# Shaping an antibody Fv against a phage gp6-like connector protein

The surface our binder covers is a largely helical face of a phage gp6-like head-tail connector protein from Neisseriaceae, with a loop on either side. Acidic side chains mingle here with small and hydrophobic ones. The binder is an antibody Fv with a heavy chain (HC) and a light chain (LC), each numbered sequentially rather than by an antibody scheme.

The target sequence, possibly one domain of the protein: MKFITVEELKLWARIDEDGEPDSFFEALIEAASAVVLDHIGKPEHIGWDLKKPATMPKQVKQAVCLAAAALYADRENGNPLTPAVRAILMPLRSLPYA

The starting design: VH: EVQLVQSGPELKKPGASVKVSCKASGYTFTSSLINWVRQAPGQGLEWMGWIYVGAPYATYADDFKGRFVFSLDTSVSTAYLQISSLKAEDTAVYYCERHTRSSNWGQGTLVTVSS VL: DIQVTQSPSSLSASVGDRVTITCITSTDIKKKLNWYQQKPGKVPKLLISGASTLQPGVPSRFSGSGSGTDFTLTISSLQPEDVATYYCLQDKSAPLTFGQGTKVEIK

The predicted pose of the binder on its target:
């Protein structure tokens, strides 16, 4: 699943021509999207139907952009679940129980 | 110098498994996208899929979903292709390729599957 | 999935001839097309990325052009060492798709 486009990532992260093919950014976005979805847990609990893109919370797109940018900026030790990403996703995580 | 060094040729019987290694050097392994490409004897190049090393995350072409598994050992900067339940039609040269603007290819690994 | 049609499948030309190889894609891929050369018994080598960007060390007789769906690799003056099979690769989105190849020989 890819929750943002290569163009959106490049615009958001201010990536100019850097020598990497679009397929590299596609793979990066797939990885970041998977990490974000896994961290949220149960998208249905926040009204997000994965088959209906319009139901995706706007915060998910922002989180995926940040996560992908983190992987891009620190290619050796990049952690997609940065403090900023976790803060954005905290309200979206499925109801922790308890 | 960027190098991808693959394991040596394999001769296998149908039903066996094989694991091809691709050891990278000369660049930061965890920042790379590794393609796997197949070339059957006398045939063209066929994209099997890729693995993004940093996360990691693998994507497979439809024809390679199932018996083909990409994996990594980042401690030794090595990517792996594992093929289970080998068939005669799996006979081919298998390449790993660091997929960047500059592109770097391994030397290929011939896997031969025959009775 | 993006289909790639490469033509011709083979060609034979004289040293010094201008050689043109074409790839046509089923959808607009902008300039996300690479050209590879595979000499007999050798591994593939990237010649051109992004439809037109020549890789370091590749002779200037090689050039690439095109955008959208129609792409061309040109060898301005064929040399004996250019005997190879040439492949294009659409690099817009997975699944990545190679052309079937063009085998270039000397008459």
């Amino acid at each position: 699943m890819k929750f943002i486009t290569v163009e959106e990532l490049k615009l958001w992260a201010r990536i100019d021509e850097d020598g990497e093919p679009d397929s590299f950014f596609e793979a990066l976005i797939e990885a970041a999207s998977a990490v974000v979805l896994d961290h949220i847990g149960k998208p249905e609990h926040i009204g997000w139907d994965l088959k209906k893109p319009a139901t995706m919370p706007k915060q998910v797109k922002q989180a995926v952009c940040l996560a992908a940018a983190a992987l891009y900026a620190d290619r050796e030790n990049g952690n997609p679940l940065t403090p900023a990403v976790r803060a954005i996703l905290m309200p979206l995580r499925s109801l922790p129980y308890a | 110098e960027v190098q991808l060094v693959q394991s040596g040729p394999e001769l296998k019987k149908p039903g066996a498994s094989v694991k091809v290694s691709c050891k990278a050097s000369g660049y930061t392994f965890t920042s790379s996208l590794i393609n796997w490409v197949r070339q059957a004897p006398g045939q063209g190049l066929e994209w099997m899929g890729w693995i993004y090393v940093g996360a990691p995350y693998a994507t497979y072409a439809d024809d390679f979903k199932g018996r083909f598994v990409f994996s990594l050992d980042t401690s030794v900067s090595t990517a792996y292709l594992q093929i289970s339940s080998l068939k005669a039609e799996d006979t081919a040269v298998y390449y790993c390729e660091r997929h960047t603007r500059s592109s770097n290819w391994g030397q290929g690994t011939l896997v031969t599957v025959s009775s | 999935d993006i289909q790639v049609t490469q033509s011709p499948s083979s060609l034979s030309a004289s040293v010094g001839d201008r050689v043109t190889i074409t790839c046509i894609t089923s959808t607009d891929i902008k300039k996300k097309l690479n050209w590879y050369q595979q000499k007999p018994g050798k591994v593939p080598k990237l010649l051109i990325s992004g439809a037109s960007t020549l890789q370091p060390g590749v002779p200037s007789r090689f050039s690439g052009s095109g955008s959208g769906t129609d792409f061309t690799l040109t060898i301005s003056s064929l040399q004996p060492e250019d005997v190879a099979t040439y492949y294009c690769l659409q690099d817009k989105s997975a699944p990545l798709t190679f052309g079937q190849g063009t085998k270039v020989e000397i008459k």

At the outset, the HC lies along the target helix from Ser23 to Ala34 and reaches the loops around target Gly19 and Arg75. The LC meets target Asp22, Ser23 and Glu26.

All complexes here are computer models, and every binding outcome is a prediction drawn from them, not a measurement. Each candidate is compared with the parent sequence, meaning the best design up to that point.

## Candidate 1: HC His99Ile

HC His99, in CDR-H3, hydrogen-bonds to target Ser23. Replacing it with isoleucine is predicted to impair binding. The model cannot place this candidate reliably, so there are no new contacts to read. Isoleucine's side chain cannot form hydrogen bonds, which may be the cost in this setting. The starting design remains the parent sequence.

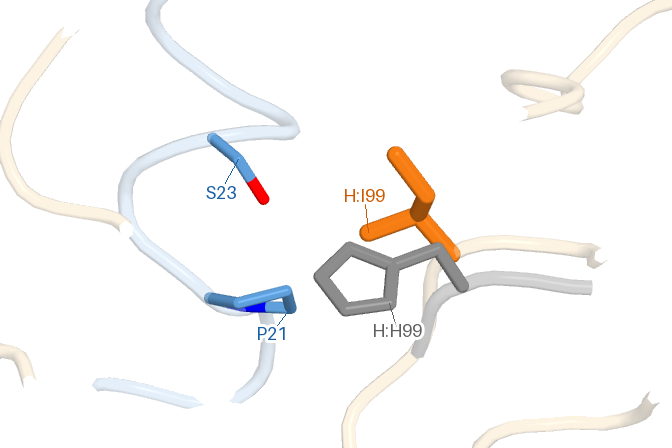
HC His99Ile near target Pro21 and Ser23, with the old side chain in gray, the new one in orange and target residues in blue. These views use one predicted model apiece and draw its polar contacts as dashes; the description keeps to bonds found in a majority of the models.

## Candidate 2: HC Leu33Val and HC Tyr57His

HC Leu33, in CDR-H1, rests on target Phe24 and Ala27, while HC Tyr57, in CDR-H2, covers target Glu30, Ala31 and Ala34. Both become smaller, and the predicted effect is positive.

Val33 retains target Phe24, and His57 retains Glu30 and Ala31. Meanwhile HC Tyr52 gains contact with target Ala27 and Ala31. Alanines leave a helix surface low and flat, so trimming the neighbors may let this ring settle closer. We cannot divide the credit between the changes, and both enter the parent sequence.

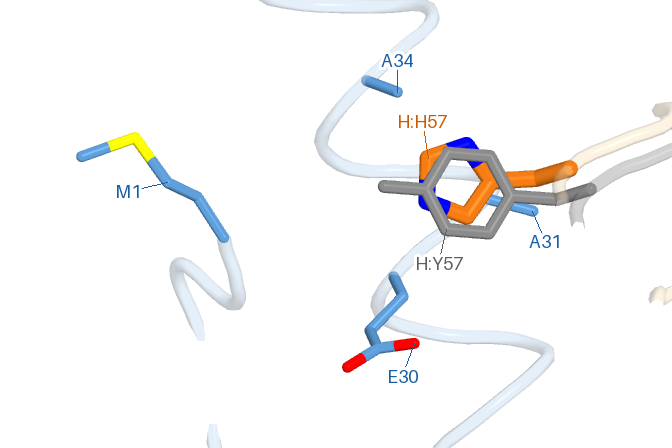
HC Tyr57His with target Met1, Glu30, Ala31 and Ala34.

## Candidate 3: HC His99Ile

The hydrogen bond partner of target Ser23, HC His99, again becomes isoleucine, now alongside Val33 and His57. In this background the change is expected to enhance affinity.

Ile99 packs against target Ser23 and Phe24, and HC Arg101 gains contact with target Asp18. A branched hydrocarbon suits the phenylalanine ring, and perhaps the smaller residues at 33 and 57 allow the approach that makes this trade worthwhile. The same change can evidently fare differently in different backgrounds. Ile99 is carried forward.

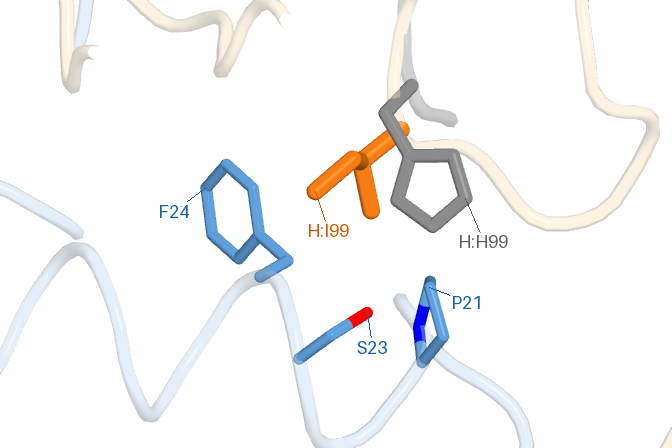
HC His99Ile with target Pro21, Ser23 and Phe24.

## Candidate 4: HC Thr100Leu

HC Thr100 only grazes target Glu20 and Pro21. Leucine in its place is predicted to diminish binding sharply.

Leu100 merely brushes target Glu20 and Arg75. Although HC Arg101 gains a backbone hydrogen bond with target Glu20, HC Ile99 loses Ser23 and Phe24, and HC Tyr52 loses Ala31. A plausible reading is that leucine fits poorly among these charged residues and shifts CDR-H3 away from its packing. Thr100 stays.

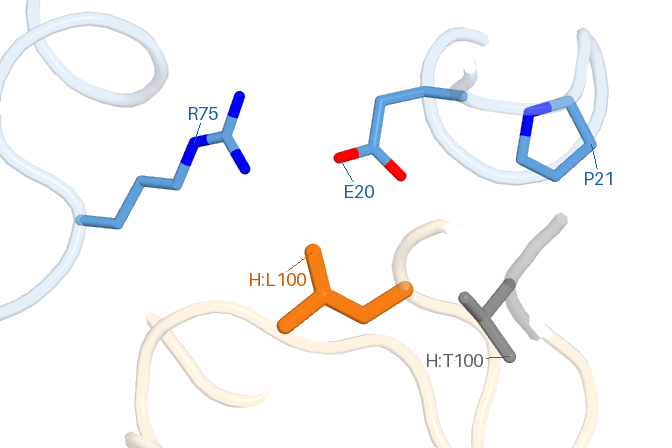
HC Thr100Leu with target Glu20, Pro21 and Arg75.

## Candidate 5: HC Ser31Ala

HC Ser31 lies against target Arg75, and alanine removes its hydroxyl. Predicted binding is essentially unchanged. Ala31 makes the same contact, which suggests that the hydroxyl contributes little. The parent sequence keeps serine.

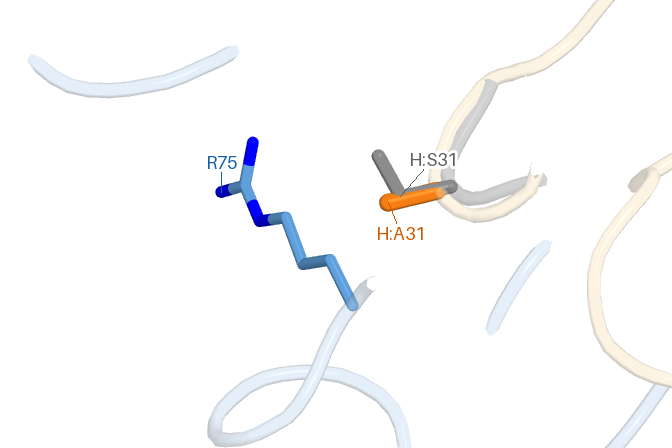
HC Ser31Ala beside target Arg75.

## Candidate 6: HC Ser31Ile and HC Arg101Phe

HC Ser31 touches target Arg75, while HC Arg101 lies on target Asp18 and Gly19 and hydrogen-bonds to the Asp18 backbone. With both made hydrophobic, the predicted effect is strongly negative.

No dependable binding arrangement emerges. Phenylalanine offers an acidic loop neither positive charge nor a hydrogen bond, and isoleucine might crowd target Arg75. Either or both could be responsible, and neither is kept.

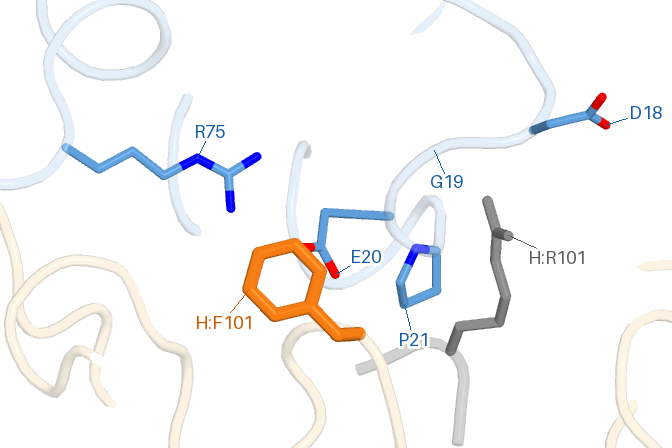
HC Arg101Phe, overlaid on the parent sequence's pose, with target Asp18, Gly19, Glu20, Pro21 and Arg75.

## Candidate 7: LC Ser93Thr

LC Ser93, in CDR-L3, makes slight contact with target Glu26. Threonine adds a methyl group and is expected to leave affinity about where it was. Thr93 hydrogen-bonds to target Lys2 and Glu26, but such bonds may do little more than replace bonds to water. The change is not adopted.

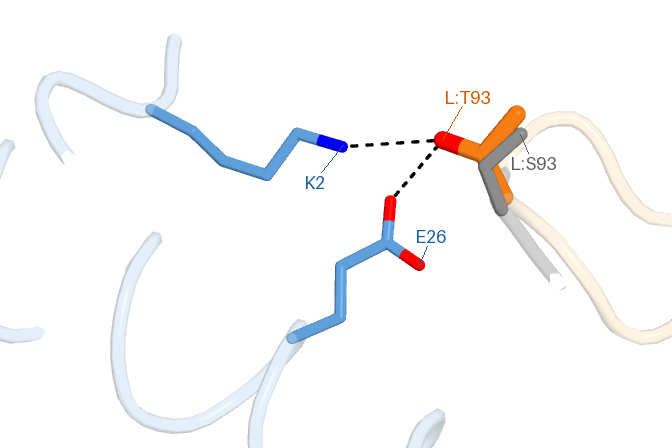
LC Ser93Thr with target Lys2 and Glu26.

## Candidate 8: HC Thr100His

Here HC Thr100, which skims target Glu20 and Pro21, becomes histidine. The predicted effect is neutral.

His100 skims the same residues, and HC Arg101 loses its packing on target Asp18. Since histidine is also larger than threonine, size alone seems not to explain the leucine result; polarity or shape probably matters. Threonine remains.

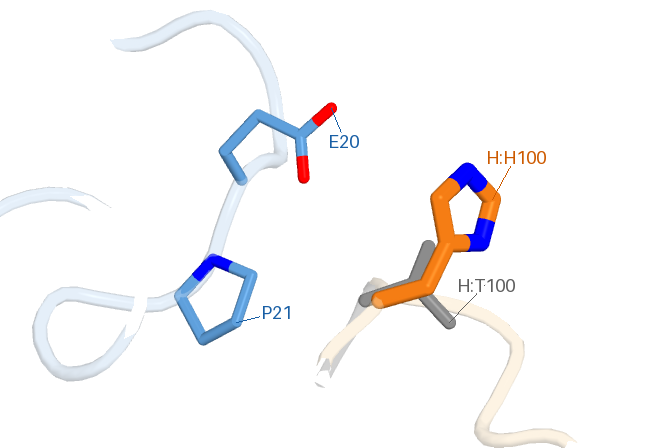
HC Thr100His with target Glu20 and Pro21.

## Candidate 9: HC Ser31Ala and LC Lys30Ser

HC Ser31 sits on target Arg75, and LC Lys30, in CDR-L1, only just reaches target Glu7. Changing both makes no appreciable difference to predicted binding.

HC Ala31 keeps the Arg75 contact, LC Ser30 has no lasting partner, and HC Arg101 no longer packs on target Asp18. The lysine was probably too loosely paired with the glutamate to matter. Neither change goes forward.

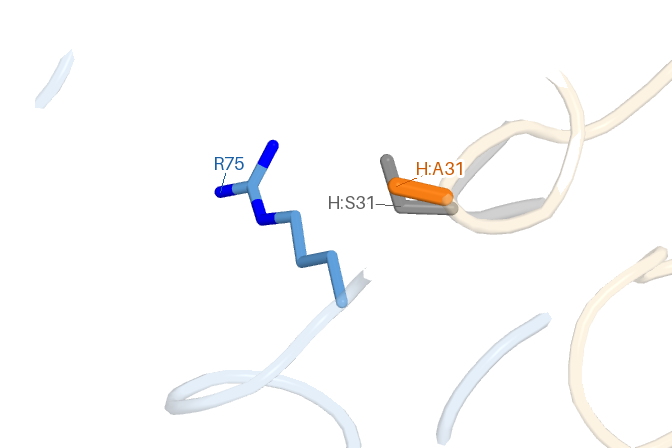
HC Ser31Ala next to target Arg75.

## Candidate 10: HC Arg101Lys

HC Arg101 hydrogen-bonds to the backbone of target Asp18 and contacts Asp18 and Gly19. With lysine there, expected affinity holds steady.

Lys101 only brushes the target loop from Asp18 to Pro21. Arginine's particular contacts therefore look dispensable, and a positive charge near this acidic stretch may be enough. The parent sequence retains arginine.

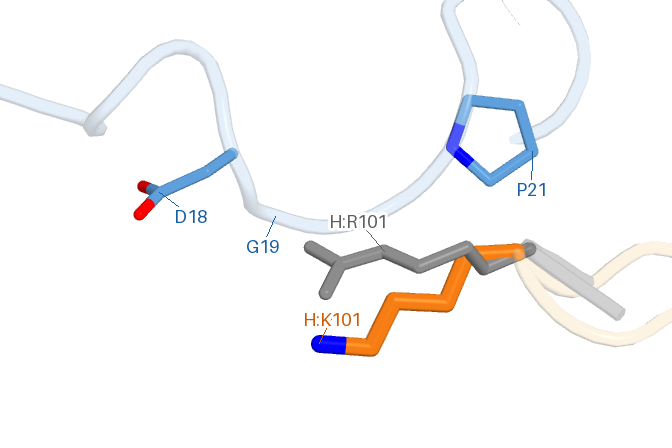
HC Arg101Lys with target Asp18, Gly19 and Pro21.

## Candidate 11: HC Ser31Arg

The small HC Ser31, against target Arg75, becomes a long, charged arginine. This is predicted neither to improve nor to impair binding.

Arg31 packs on target Tyr72 and hydrogen-bonds to its side chain and backbone, while HC Tyr52 gains target Leu71. In exchange, HC Thr28 loses target Glu76, HC Thr30 loses its bond to the Arg75 backbone, and HC Arg101 loses its packing on Asp18. Gains and losses appear to cancel, and serine stays.

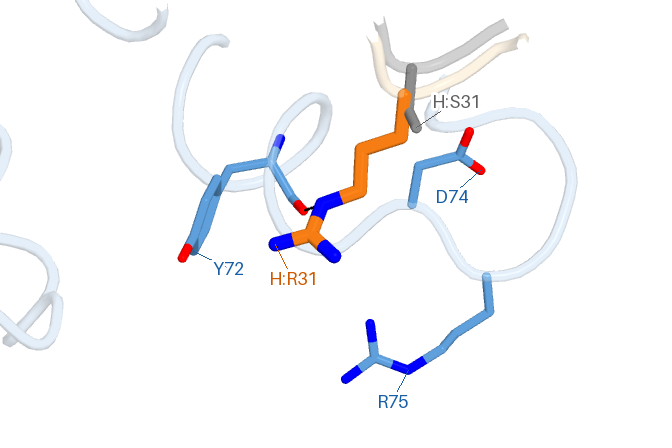
HC Ser31Arg with target Tyr72, Asp74 and Arg75.

## Candidate 12: HC Ala55Val

HC Ala55, in CDR-H2, makes only glancing contact with target Ala31. Valine there is predicted to boost binding.

Val55 nestles against target Ala31, Val35 and Leu71. These form a nonpolar patch, and the two added methyl groups likely bury surface that alanine could not reach. Val55 joins the parent sequence.

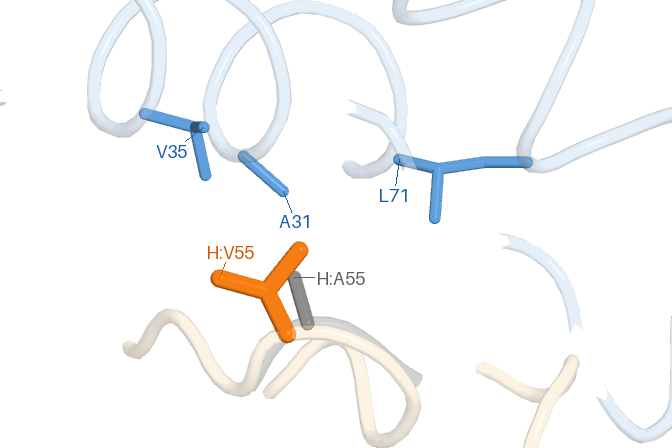
HC Ala55Val with target Ala31, Val35 and Leu71.

## Candidate 13: HC Ser31Ala

HC Ser31, still touching target Arg75, becomes alanine in the Val55 background. The predicted effect is negligible. Ala31 preserves the contact, again suggesting that the hydroxyl is optional, and the parent sequence stands.

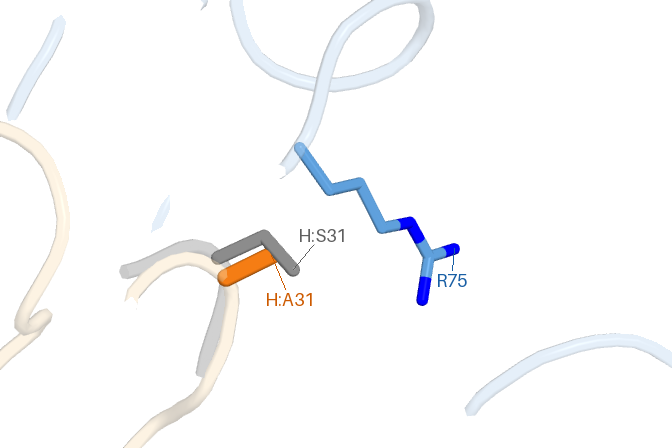
HC Ser31Ala and target Arg75.

## Candidate 14: HC Gly54Gln

HC Gly54 has no consistent contact with the target. Giving it a glutamine side chain leaves predicted binding much the same.

Gln54 lies on target Leu71 and Arg75 and hydrogen-bonds to the Asp74 backbone, but neighboring HC Val55 loses target Val35. The new contacts may come at the expense of that hydrophobic fit. Glycine is retained.

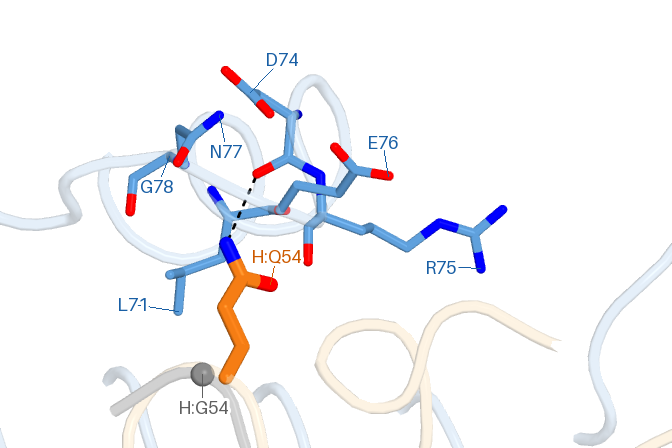
HC Gly54Gln with target Leu71, Asp74, Arg75, Glu76, Asn77 and Gly78.

## Candidate 15: HC Ser31Ala and LC Ser93Thr

HC Ser31 rests on target Arg75, and LC Ser93 lightly touches target Glu26. Together, the changes are not expected to shift affinity noticeably. HC Ala31 keeps Arg75, and LC Thr93 hydrogen-bonds to Glu26. Pairing two individually neutral changes seems to add nothing, so both serines remain.

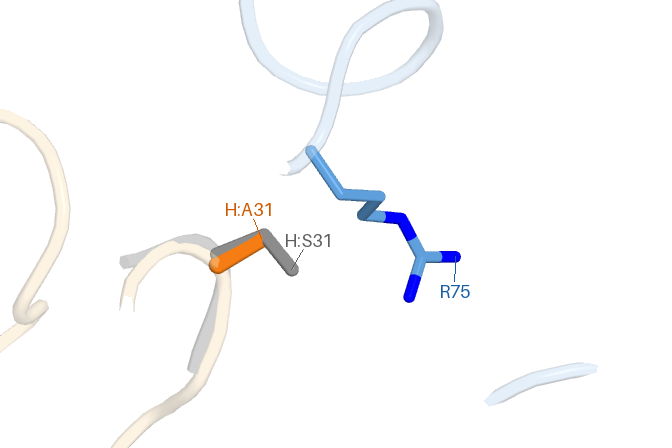
HC Ser31Ala alongside target Arg75.

## Candidate 16: LC Lys31Asp

LC Lys31 has no steady partner on the target, and aspartate reverses its charge. Predicted binding stays level.

Asp31 likewise finds no partner. Neighboring LC Lys32 is no longer close to the like-charged target Lys10, but any repulsion relieved was presumably weak. The change is set aside.

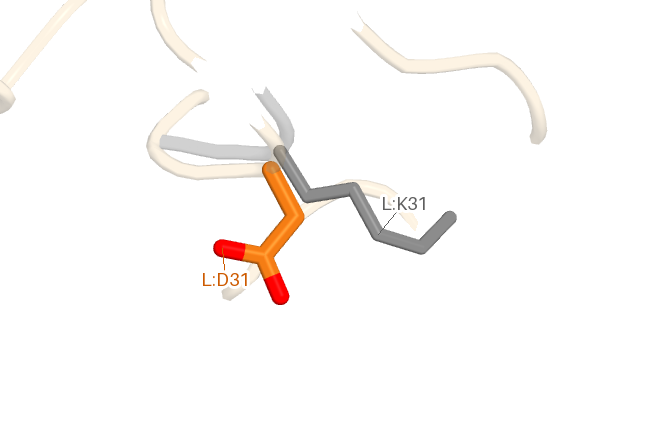
LC Lys31Asp, with no target residue near enough to draw.

## Candidate 17: HC His57Arg

In the current parent sequence, HC His57 covers target Glu30, Ala31 and Ala34. Arginine at this position is expected to reduce affinity.

Arg57 touches the same residues and forms no salt bridge with Glu30, so the contacts do not explain the result. Possibly a long, charged side chain is costlier to hold against alanines than a ring is. Histidine stays.

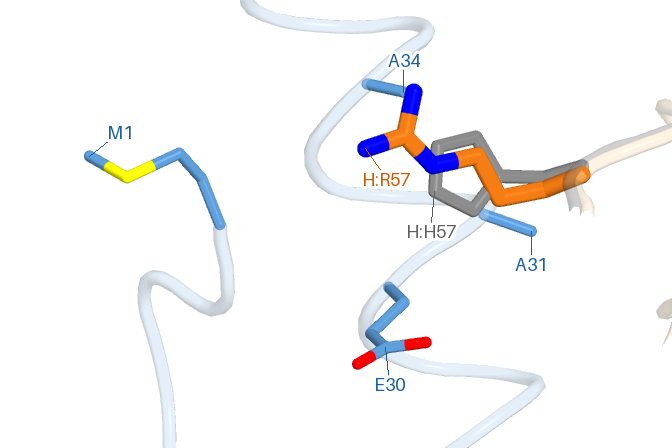
HC His57Arg with target Met1, Glu30, Ala31 and Ala34.

## What this target wants from a binder

The best design overall is candidate 12, carrying HC Leu33Val, Ala55Val, Tyr57His and His99Ile with an unaltered LC. It is predicted to bind far better than the starting design, although confidence in its modeled interface is only moderate.

The final sequence: VH: EVQLVQSGPELKKPGASVKVSCKASGYTFTSSVINWVRQAPGQGLEWMGWIYVGVPHATYADDFKGRFVFSLDTSVSTAYLQISSLKAEDTAVYYCERITRSSNWGQGTLVTVSS VL: DIQVTQSPSSLSASVGDRVTITCITSTDIKKKLNWYQQKPGKVPKLLISGASTLQPGVPSRFSGSGSGTDFTLTISSLQPEDVATYYCLQDKSAPLTFGQGTKVEIK

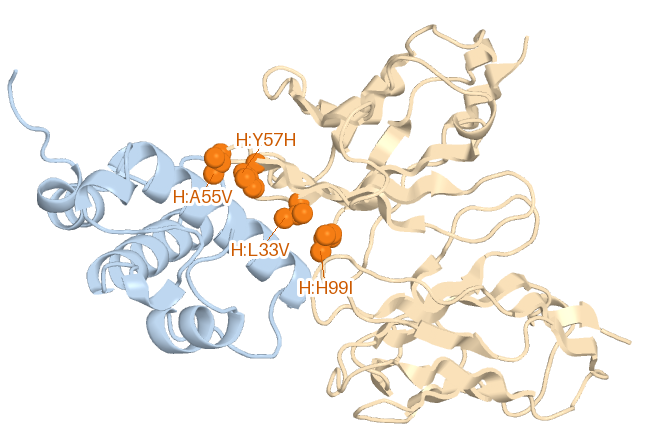
The final complex, with the target in pale blue, the binder in pale orange and side chains that differ from the start as orange spheres.

The predictions favor close, largely nonpolar packing along the target helix. HC Val33 and Ile99 meet target Phe24, while the rings of HC Trp50 and Tyr52, never varied here, cover the stretch from Ser23 to Ala31. HC position 55 favors a small branched hydrophobe that reaches target Ala31, Val35 and Leu71. At HC 57, histidine is preferred to arginine. Val33 and His57 are supported only as a pair, and Ile99 is favored only with that pair present.

Polar contacts surround this core. HC Trp50 and Thr59 hydrogen-bond to target Glu30, LC Asp91 to Ser23, and LC Ala94 to Glu26 through a backbone bond, while LC Lys32 forms a salt bridge with Asp22. These persist in the final model, though their individual worth is untested. Beside the target's acidic loop, the predictions accept polar threonine or histidine at HC 100 and either arginine or lysine at HC 101.

The models argue against leucine at HC 100, arginine at HC 57, and the hydrophobic pair of HC Ile31 and Phe101. They also give no clear reward for the extra hydrogen bonds made from HC 31, HC 54 or LC 93. What they favor is filling nonpolar space on the helix without disturbing the packing already there.